Mutating a minibinder against a C39 peptidase domain

The target is a cysteine peptidase family C39 domain-containing protein from Gammaproteobacteria.

Target sequence: MNKNQLVVQEDEWGCGVACVASLLGITYIDAMDRLQEANLHKIDFANEGLELEPIISVLKKAGMRVSIENNLKLWPIGTIAFLNENDGDYKGSGHYLLRTTEGWMDPWYNVLYQNPQPRQAKFRKLLPRNTSVQAALVPEAG

Starting binder sequence: GPRREKNYTPAMHETVTATWVVMRDARRAGLLTDDAYRALWAELFGQVDAAELEAFQDRLARDHGALAPAVGRAQRRWAELRRRE

This is the structural model for those sequences.
Amino acid sequence: MNKNQLVVQEDEWGCGVACVASLLGITYIDAMDRLQEANLHKIDFANEGLELEPIISVLKKAGMRVSIENNLKLWPIGTIAFLNENDGDYKGSGHYLLRTTEGWMDPWYNVLYQNPQPRQAKFRKLLPRNTSVQAALVPEAG
Amino acid sequence: GPRREKNYTPAMHETVTATWVVMRDARRAGLLTDDAYRALWAELFGQVDAAELEAFQDRLARDHGALAPAVGRAQRRWAELRRRE
């Protein structure tokens, strides 16, 4: 299922959208539409942030069940992790990354280094320093 | 700029959703490019009150004539819902 595709977040709020697109092997816009449909009670996740519930719903409709974890020692392939930075640039907003065979797909790898550079996605070998996993969506064994 | 608070009634929630569906279906049908759709998406979900939403719907129908019948249906449905509010 994991296609090892780098997906750049096309919006400042779009890291979770990019992770869903990469995980499901669909386009960013298709993932955005599915997440918007799942998030209709809030009508605009761009201003409210993308919560775990719409992501879980989209994954379930795609045939993928996940459980919420926050303290695993190893993260399985297909895990979407929501990170807090302890002292960093995420500052309470958090950031989504996807665990793949190539490492952690980070939809906005260059968030810290260059502004106003175009956003870049990259695979990280390790989660960014000074972060902690607030919650993660871990694929369930089927 | 500063975040503007949305002043949405239930009828406005339904109308925003219906307008989004028009745009989504139009993109899927090839009537909007991906870039046009994303720009329109950002505009639609940036509207904070009824006046802005009405103006957006008028612009959408005017600037994208192929969508005008579907936009018109959403506008008429919204008018009906507002009479009940």

All structures and outcomes here are computed, and none has been checked by experiment.

1. Problem: Binder Arg24, in helix 1, rests against target Asp33 and forms a salt bridge with Glu37. What does p.Arg24Val do to the starting design? Solution: It causes a large predicted loss, with no reliable binding pose. Valine is short and uncharged, so it probably cannot reach or complement this acidic stretch of target helix. The starting design remains the running best.

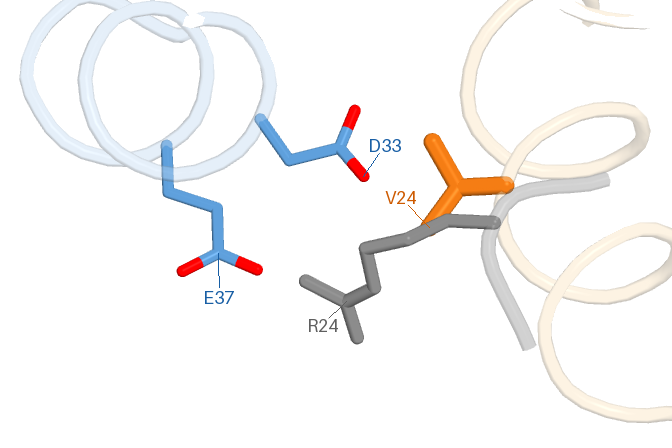
The p.Arg24Val site near target Asp33 and Glu37, with the old side chain gray, the new one orange and target residues blue. Throughout, dashed lines are the polar contacts of just the one model drawn; the text goes by what most predictions agree on, which may be fewer bonds.

2. Problem: Binder Arg28 grazes target Asp33. In helix 2, Asp34, Tyr37 and Arg38 all touch target Ile29. Tyr37 also meets Met32 and hydrogen-bonds to Asp33, while Arg38 pairs with Glu10 and Asp11. How does a mutant combining p.Arg28Asn, p.Asp34Asn, p.Tyr37His and p.Arg38Glu fare? Solution: It badly underperforms in silico and cannot be placed with confidence. Putting glutamate beside an acidic loop plausibly causes repulsion, though no mutation is isolated.

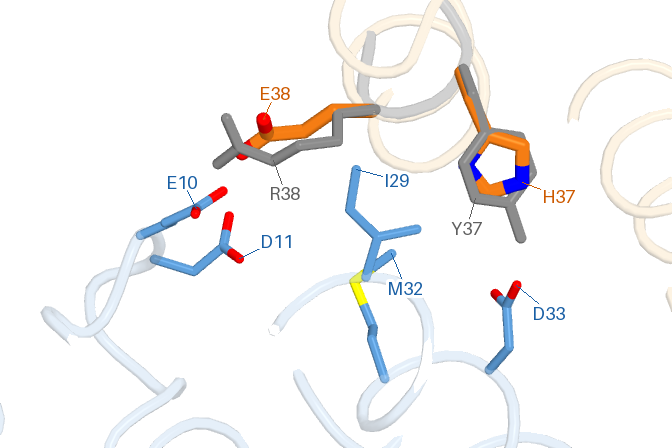
The p.Tyr37His and p.Arg38Glu sites, laid onto the earlier pose, with target Glu10, Asp11, Ile29, Met32 and Asp33.

3. Problem: Binder His13, in helix 1, lies against target Ile43. What follows from p.His13Asp? Solution: The mutant is expected to be a weaker binder, and its pose is uncertain. A small, charged carboxylate is probably a poor substitute for a ring next to a hydrophobic side chain.

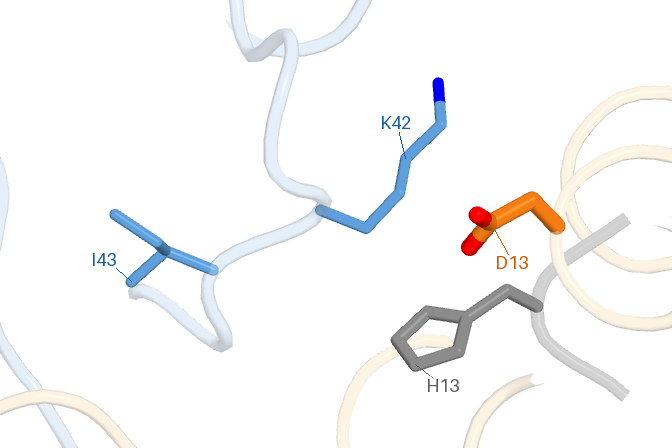
The p.His13Asp site with target Lys42 and Ile43.

4. Problem: Binder Asp34 touches target Ile29 from helix 2. What happens when p.Asp34Glu lengthens it while keeping the charge? Solution: The result is a predicted loss, without a dependable pose. Space here may be tight, but the original contact does not explain why so modest a change matters.

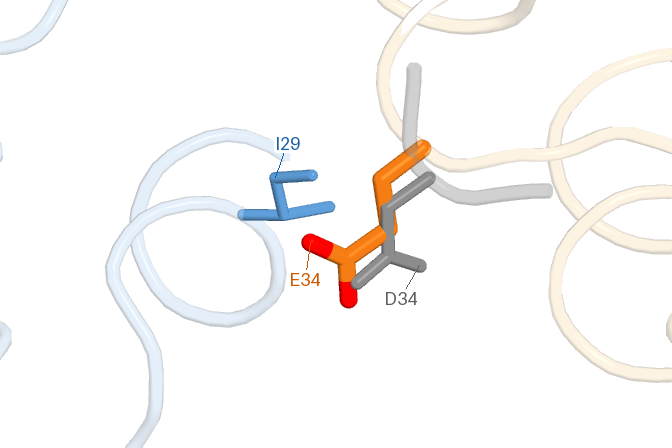
The p.Asp34Glu site with target Ile29.

5. Problem: Binder Arg27, in helix 1, leans on target Ile29 and makes salt bridges with Asp30 and Asp33. What is the effect of p.Arg27Lys? Solution: A large predicted loss follows, and the binder finds no convincing placement. Lysine keeps the charge, so charge alone seems insufficient. Arginine's flat end group may sit better against Ile29 than a flexible amine does.

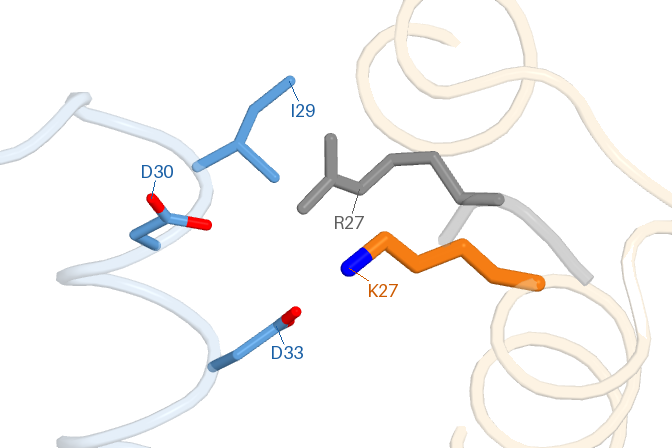
The p.Arg27Lys site with target Ile29, Asp30 and Asp33.

6. Problem: Binder Val21, in helix 1, has no lasting contact with the target. How does p.Val21Arg compare? Solution: It outperforms the starting design in silico and becomes the running best. Arg21 forms a salt bridge with target Glu37, already a partner of binder Arg24. The benefit probably comes from offering that carboxylate a polar partner where valine offers none.

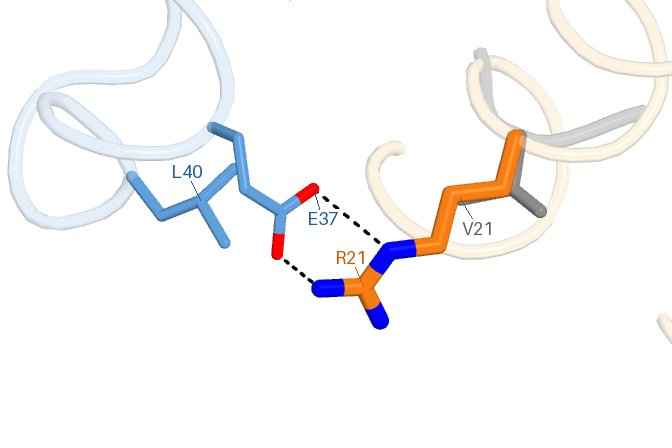
The p.Val21Arg site with target Glu37 and Leu40.

7. Problem: Binder Trp41, in helix 2, nestles against target Trp13, Met32 and Ala46. What comes of p.Trp41Tyr? Solution: This is a predicted gain, and Tyr41 joins Arg21 in the running best. Tyrosine keeps the Met32 contact, gives up Trp13 and Ala46, and hydrogen-bonds to Gln36. Elsewhere, binder Arg27 loses its bridge to target Asp33. A smaller aromatic ring may simply fit this site more comfortably.

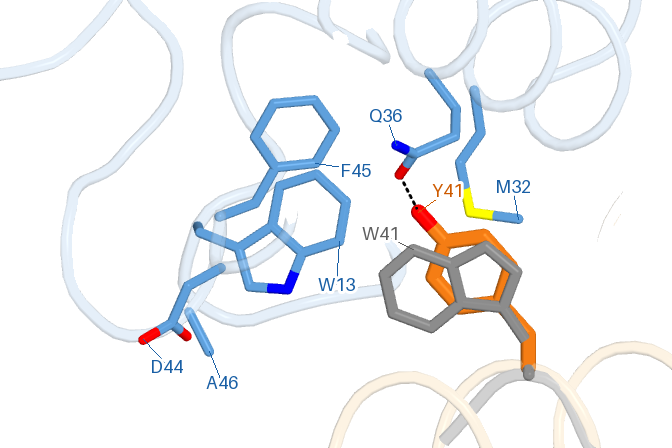
The p.Trp41Tyr site with target Trp13, Met32, Gln36 and Ala46.

8. Problem: Binder Arg3, in the opening loop, hydrogen-bonds to the backbone of target Ala46 and touches Asn47. Binder Val16 meets target Ile43, Arg21 pairs with Glu37, and Tyr37 contacts Ile29, Met32 and Asp33. What do p.Arg3Ile, p.Val16Tyr, p.Arg21His and p.Tyr37Ala do together? Solution: The mutant is expected to be a much weaker binder than the running best, and no trustworthy pose emerges. Alanine removes both the ring and the hydroxyl of Tyr37, a plausible cause that cannot be separated from the other changes.

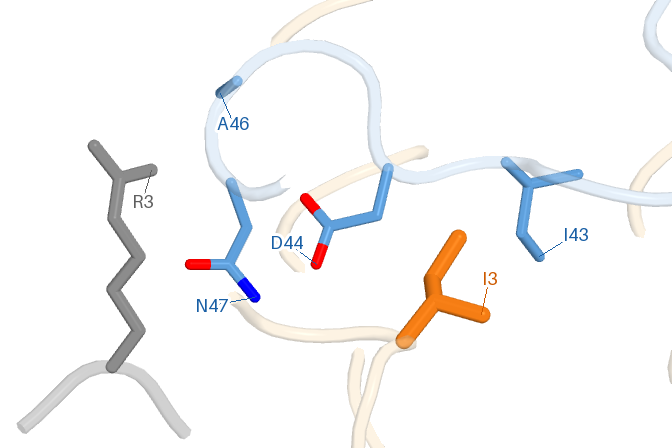
The p.Arg3Ile site, laid onto the earlier pose, with target Ile43, Asp44, Ala46 and Asn47.

9. Problem: Binder Arg3 reaches target Ala46 and Asn47, His13 touches Ile43, Arg21 bridges to Glu37, and Tyr37 spans Ile29, Met32 and Asp33. What results from p.Arg3Gln, p.His13Asn, p.Arg21Tyr and p.Tyr37Gln? Solution: Together they bring a large predicted loss and leave the pose unresolved. Amides can hydrogen-bond but probably cover hydrophobic surface less well than the rings they replace at 13 and 37. The individual contributions are unknown.

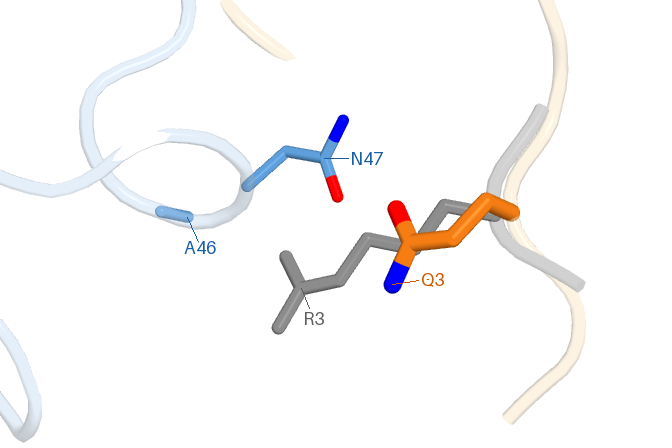
The p.Arg3Gln site, laid onto the earlier pose, with target Ala46 and Asn47.

10. Problem: Binder Phe45, in helix 2, sits against target Gln36 and Ile43. How does p.Phe45Thr perform? Solution: It underperforms the running best in silico. The pose shifts, and Thr45 touches the target's own Phe45. Binder Arg3 trades target Asn47 for a salt bridge with Glu51, and binder His13 engages target His41. Meanwhile, binder Lys6 and Tyr8 lose target Asp44 and Ile43, respectively. The phenyl ring probably helps seat the binder in a way that threonine cannot.

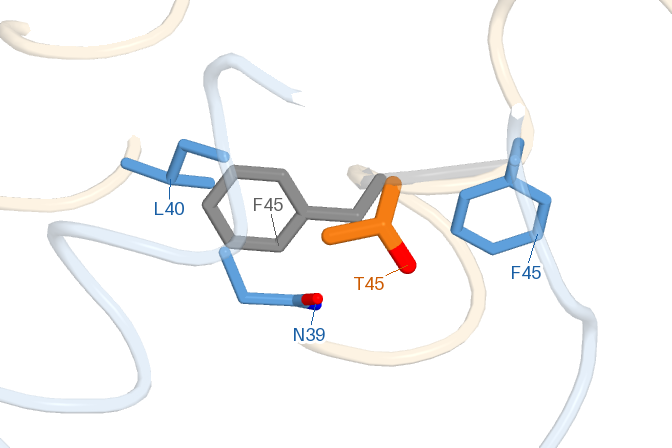
The p.Phe45Thr site, with the old binder laid onto the new pose, near target Asn39, Leu40 and Phe45.

11. Problem: The running best still has Phe45 against target Gln36 and Ile43. What does p.Phe45Trp change? Solution: The prediction is again a loss. Tryptophan keeps the same partners, and binder Arg27 even regains its bridge to target Asp33, so the contacts do not account for the result. With threonine also disfavored, the site may suit a ring of phenylalanine's size.

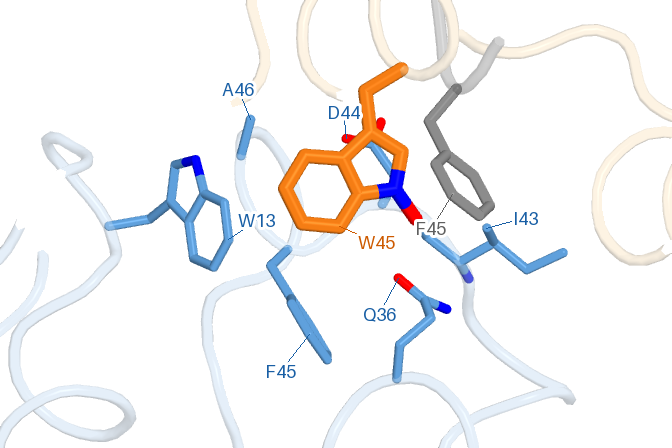
The p.Phe45Trp site with target Trp13, Gln36, Ile43 and Asp44.

12. Problem: Binder Arg27 touches target Ile29 and pairs with Asp30, while Tyr41 meets Met32 and hydrogen-bonds to Gln36. Binder Ala42 in helix 2 and Asp58 in helix 3 make no steady contact. What is the combined effect of p.Arg27His, p.Tyr41Phe, p.Ala42Asn and p.Asp58Ala? Solution: The mutant is expected to be a stronger binder, and all four mutations enter the running best. His27 keeps Ile29 without the salt bridge, Phe41 packs against Trp13, Met32 and Gln36, and Asn42 lies on Trp13 and hydrogen-bonds to it and Asp11. Ala58 stays out of contact. Binder Arg38 swaps its bridge to target Glu10 for packing against Glu10 and Tyr28, binder Phe45 gains target Asp44, and binder Arg3 loosens from target Asn47. Fuller engagement around Trp13 may explain the gain, though no single mutation can be credited.

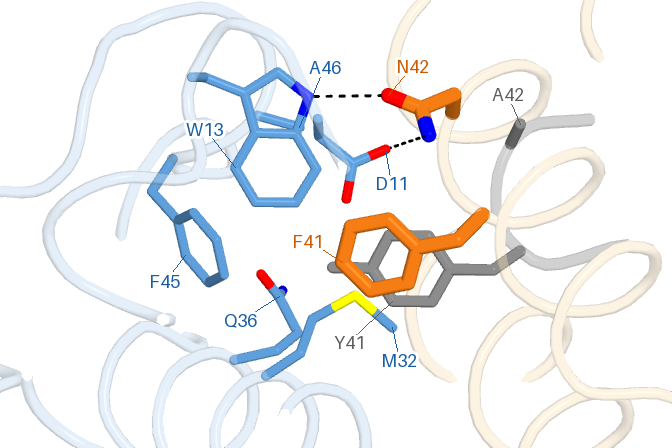
The p.Tyr41Phe and p.Ala42Asn sites with target Asp11, Trp13, Met32 and Gln36.

13. Problem: Binder Arg4, in the opening loop, brushes target Asn47, and Asp34 touches Ile29. Binder Tyr37 packs on Ile29 and Met32 and hydrogen-bonds to Asp33, while Asn42 bonds to Asp11 and Trp13. Where do p.Arg4Lys, p.Asp34Asn, p.Tyr37Phe and p.Asn42Ala leave the design? Solution: In silico it falls far below the running best, with no credible pose. Removing the hydrogen-bonding groups at 37 and 42 is a likely contributor, although the other mutations may share responsibility.

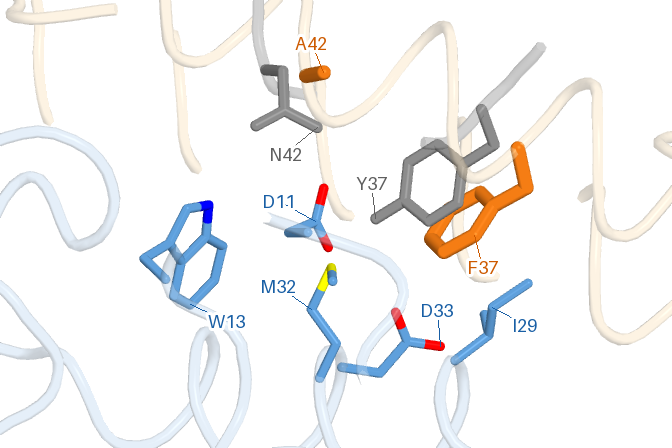
The p.Tyr37Phe and p.Asn42Ala sites with target Asp11, Trp13, Ile29, Met32 and Asp33.

14. Problem: Binder Phe41 contacts target Trp13, Met32 and Gln36. How does p.Phe41Leu affect the design? Solution: The predicted loss is large. Leucine retains only Met32, while binder Arg38 recovers its bridge to target Glu10 and leaves Tyr28. Hydrophobicity alone appears insufficient, and a flat ring probably spans this site better than a branched chain.

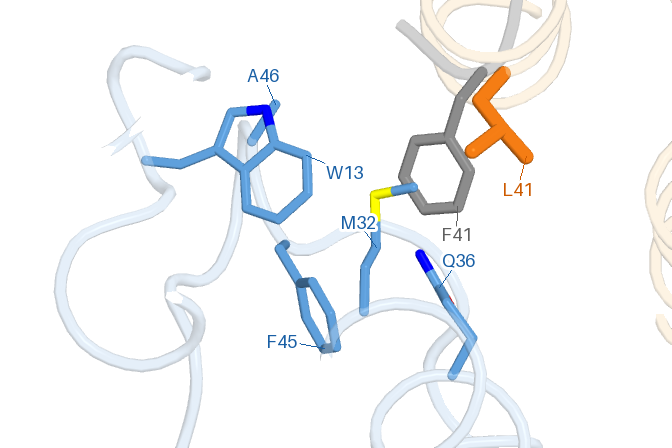
The p.Phe41Leu site with target Trp13, Met32 and Gln36.

15. Problem: Binder Arg21 forms a salt bridge with target Glu37. What does p.Arg21His do on its own? Solution: Predicted binding is essentially unchanged, and the running best keeps arginine. His21 hydrogen-bonds to Glu37, suggesting that a polar partner is enough without a full positive charge. This also makes it an unlikely sole cause of the loss in mutant 8.

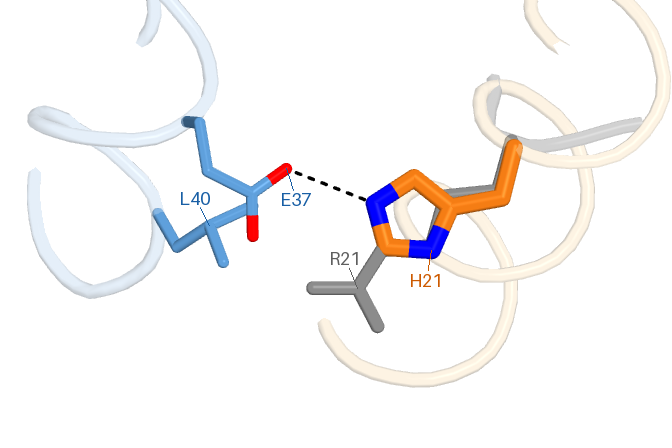
The p.Arg21His site with target Glu37 and Leu40.

16. Problem: Binder Arg3 now only skims target Asn47 and Glu48. What is the outcome of p.Arg3His? Solution: The mutant performs about the same in silico and is not carried forward. His3 hydrogen-bonds to the backbone of Asn47, but a bond from a peripheral, probably mobile loop may count for little.

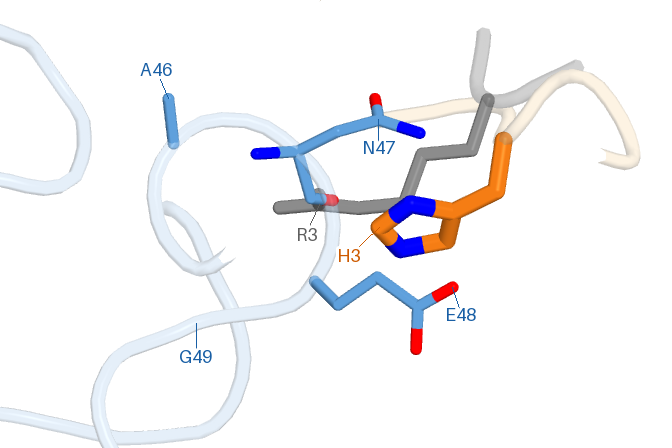
The p.Arg3His site with target Ala46, Asn47 and Glu48.

The best design overall is mutant 12, which differs from the start by p.Val21Arg, p.Arg27His, p.Trp41Phe, p.Ala42Asn and p.Asp58Ala. It shows a large predicted gain over the start, with a confidently modelled interface.

Final binder sequence: GPRREKNYTPAMHETVTATWRVMRDAHRAGLLTDDAYRALFNELFGQVDAAELEAFQARLARDHGALAPAVGRAQRRWAELRRRE

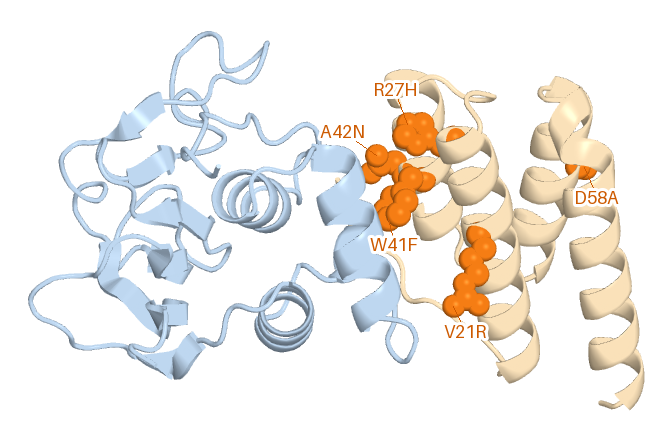
The whole final complex, with the target pale blue, the binder pale orange and the side chains that differ from the start as orange spheres.

The predictions favor a binder that pairs aromatic packing with polar partners for this target's acidic residues. On binder helix 1, they favor arginine at 24 for target Asp33 and Glu37, and arginine or histidine at 21 for Glu37. Binder Thr17 and Trp20 cover target Leu40, and loop residue Lys6 pairs with target Asp44, though none of the three is varied. At binder position 27, beside target Ile29, arginine or histidine appears acceptable.

On binder helix 2, the predictions favor a single aromatic ring at 41 against target Met32, and phenylalanine at 45 against Gln36. The best design also has Tyr37 bonded to target Asp33, Arg38 paired with Asp11, and Asn42 bonded to Asp11 and Trp13. Support for these three is less direct, since they change only alongside other mutations.

The predictions argue against aspartate at binder position 13, valine at 24, lysine at 27, glutamate at 34, leucine at 41, and threonine or tryptophan at 45. Keeping a residue's charge or hydrophobic character is not enough here, because size and shape appear to matter as well.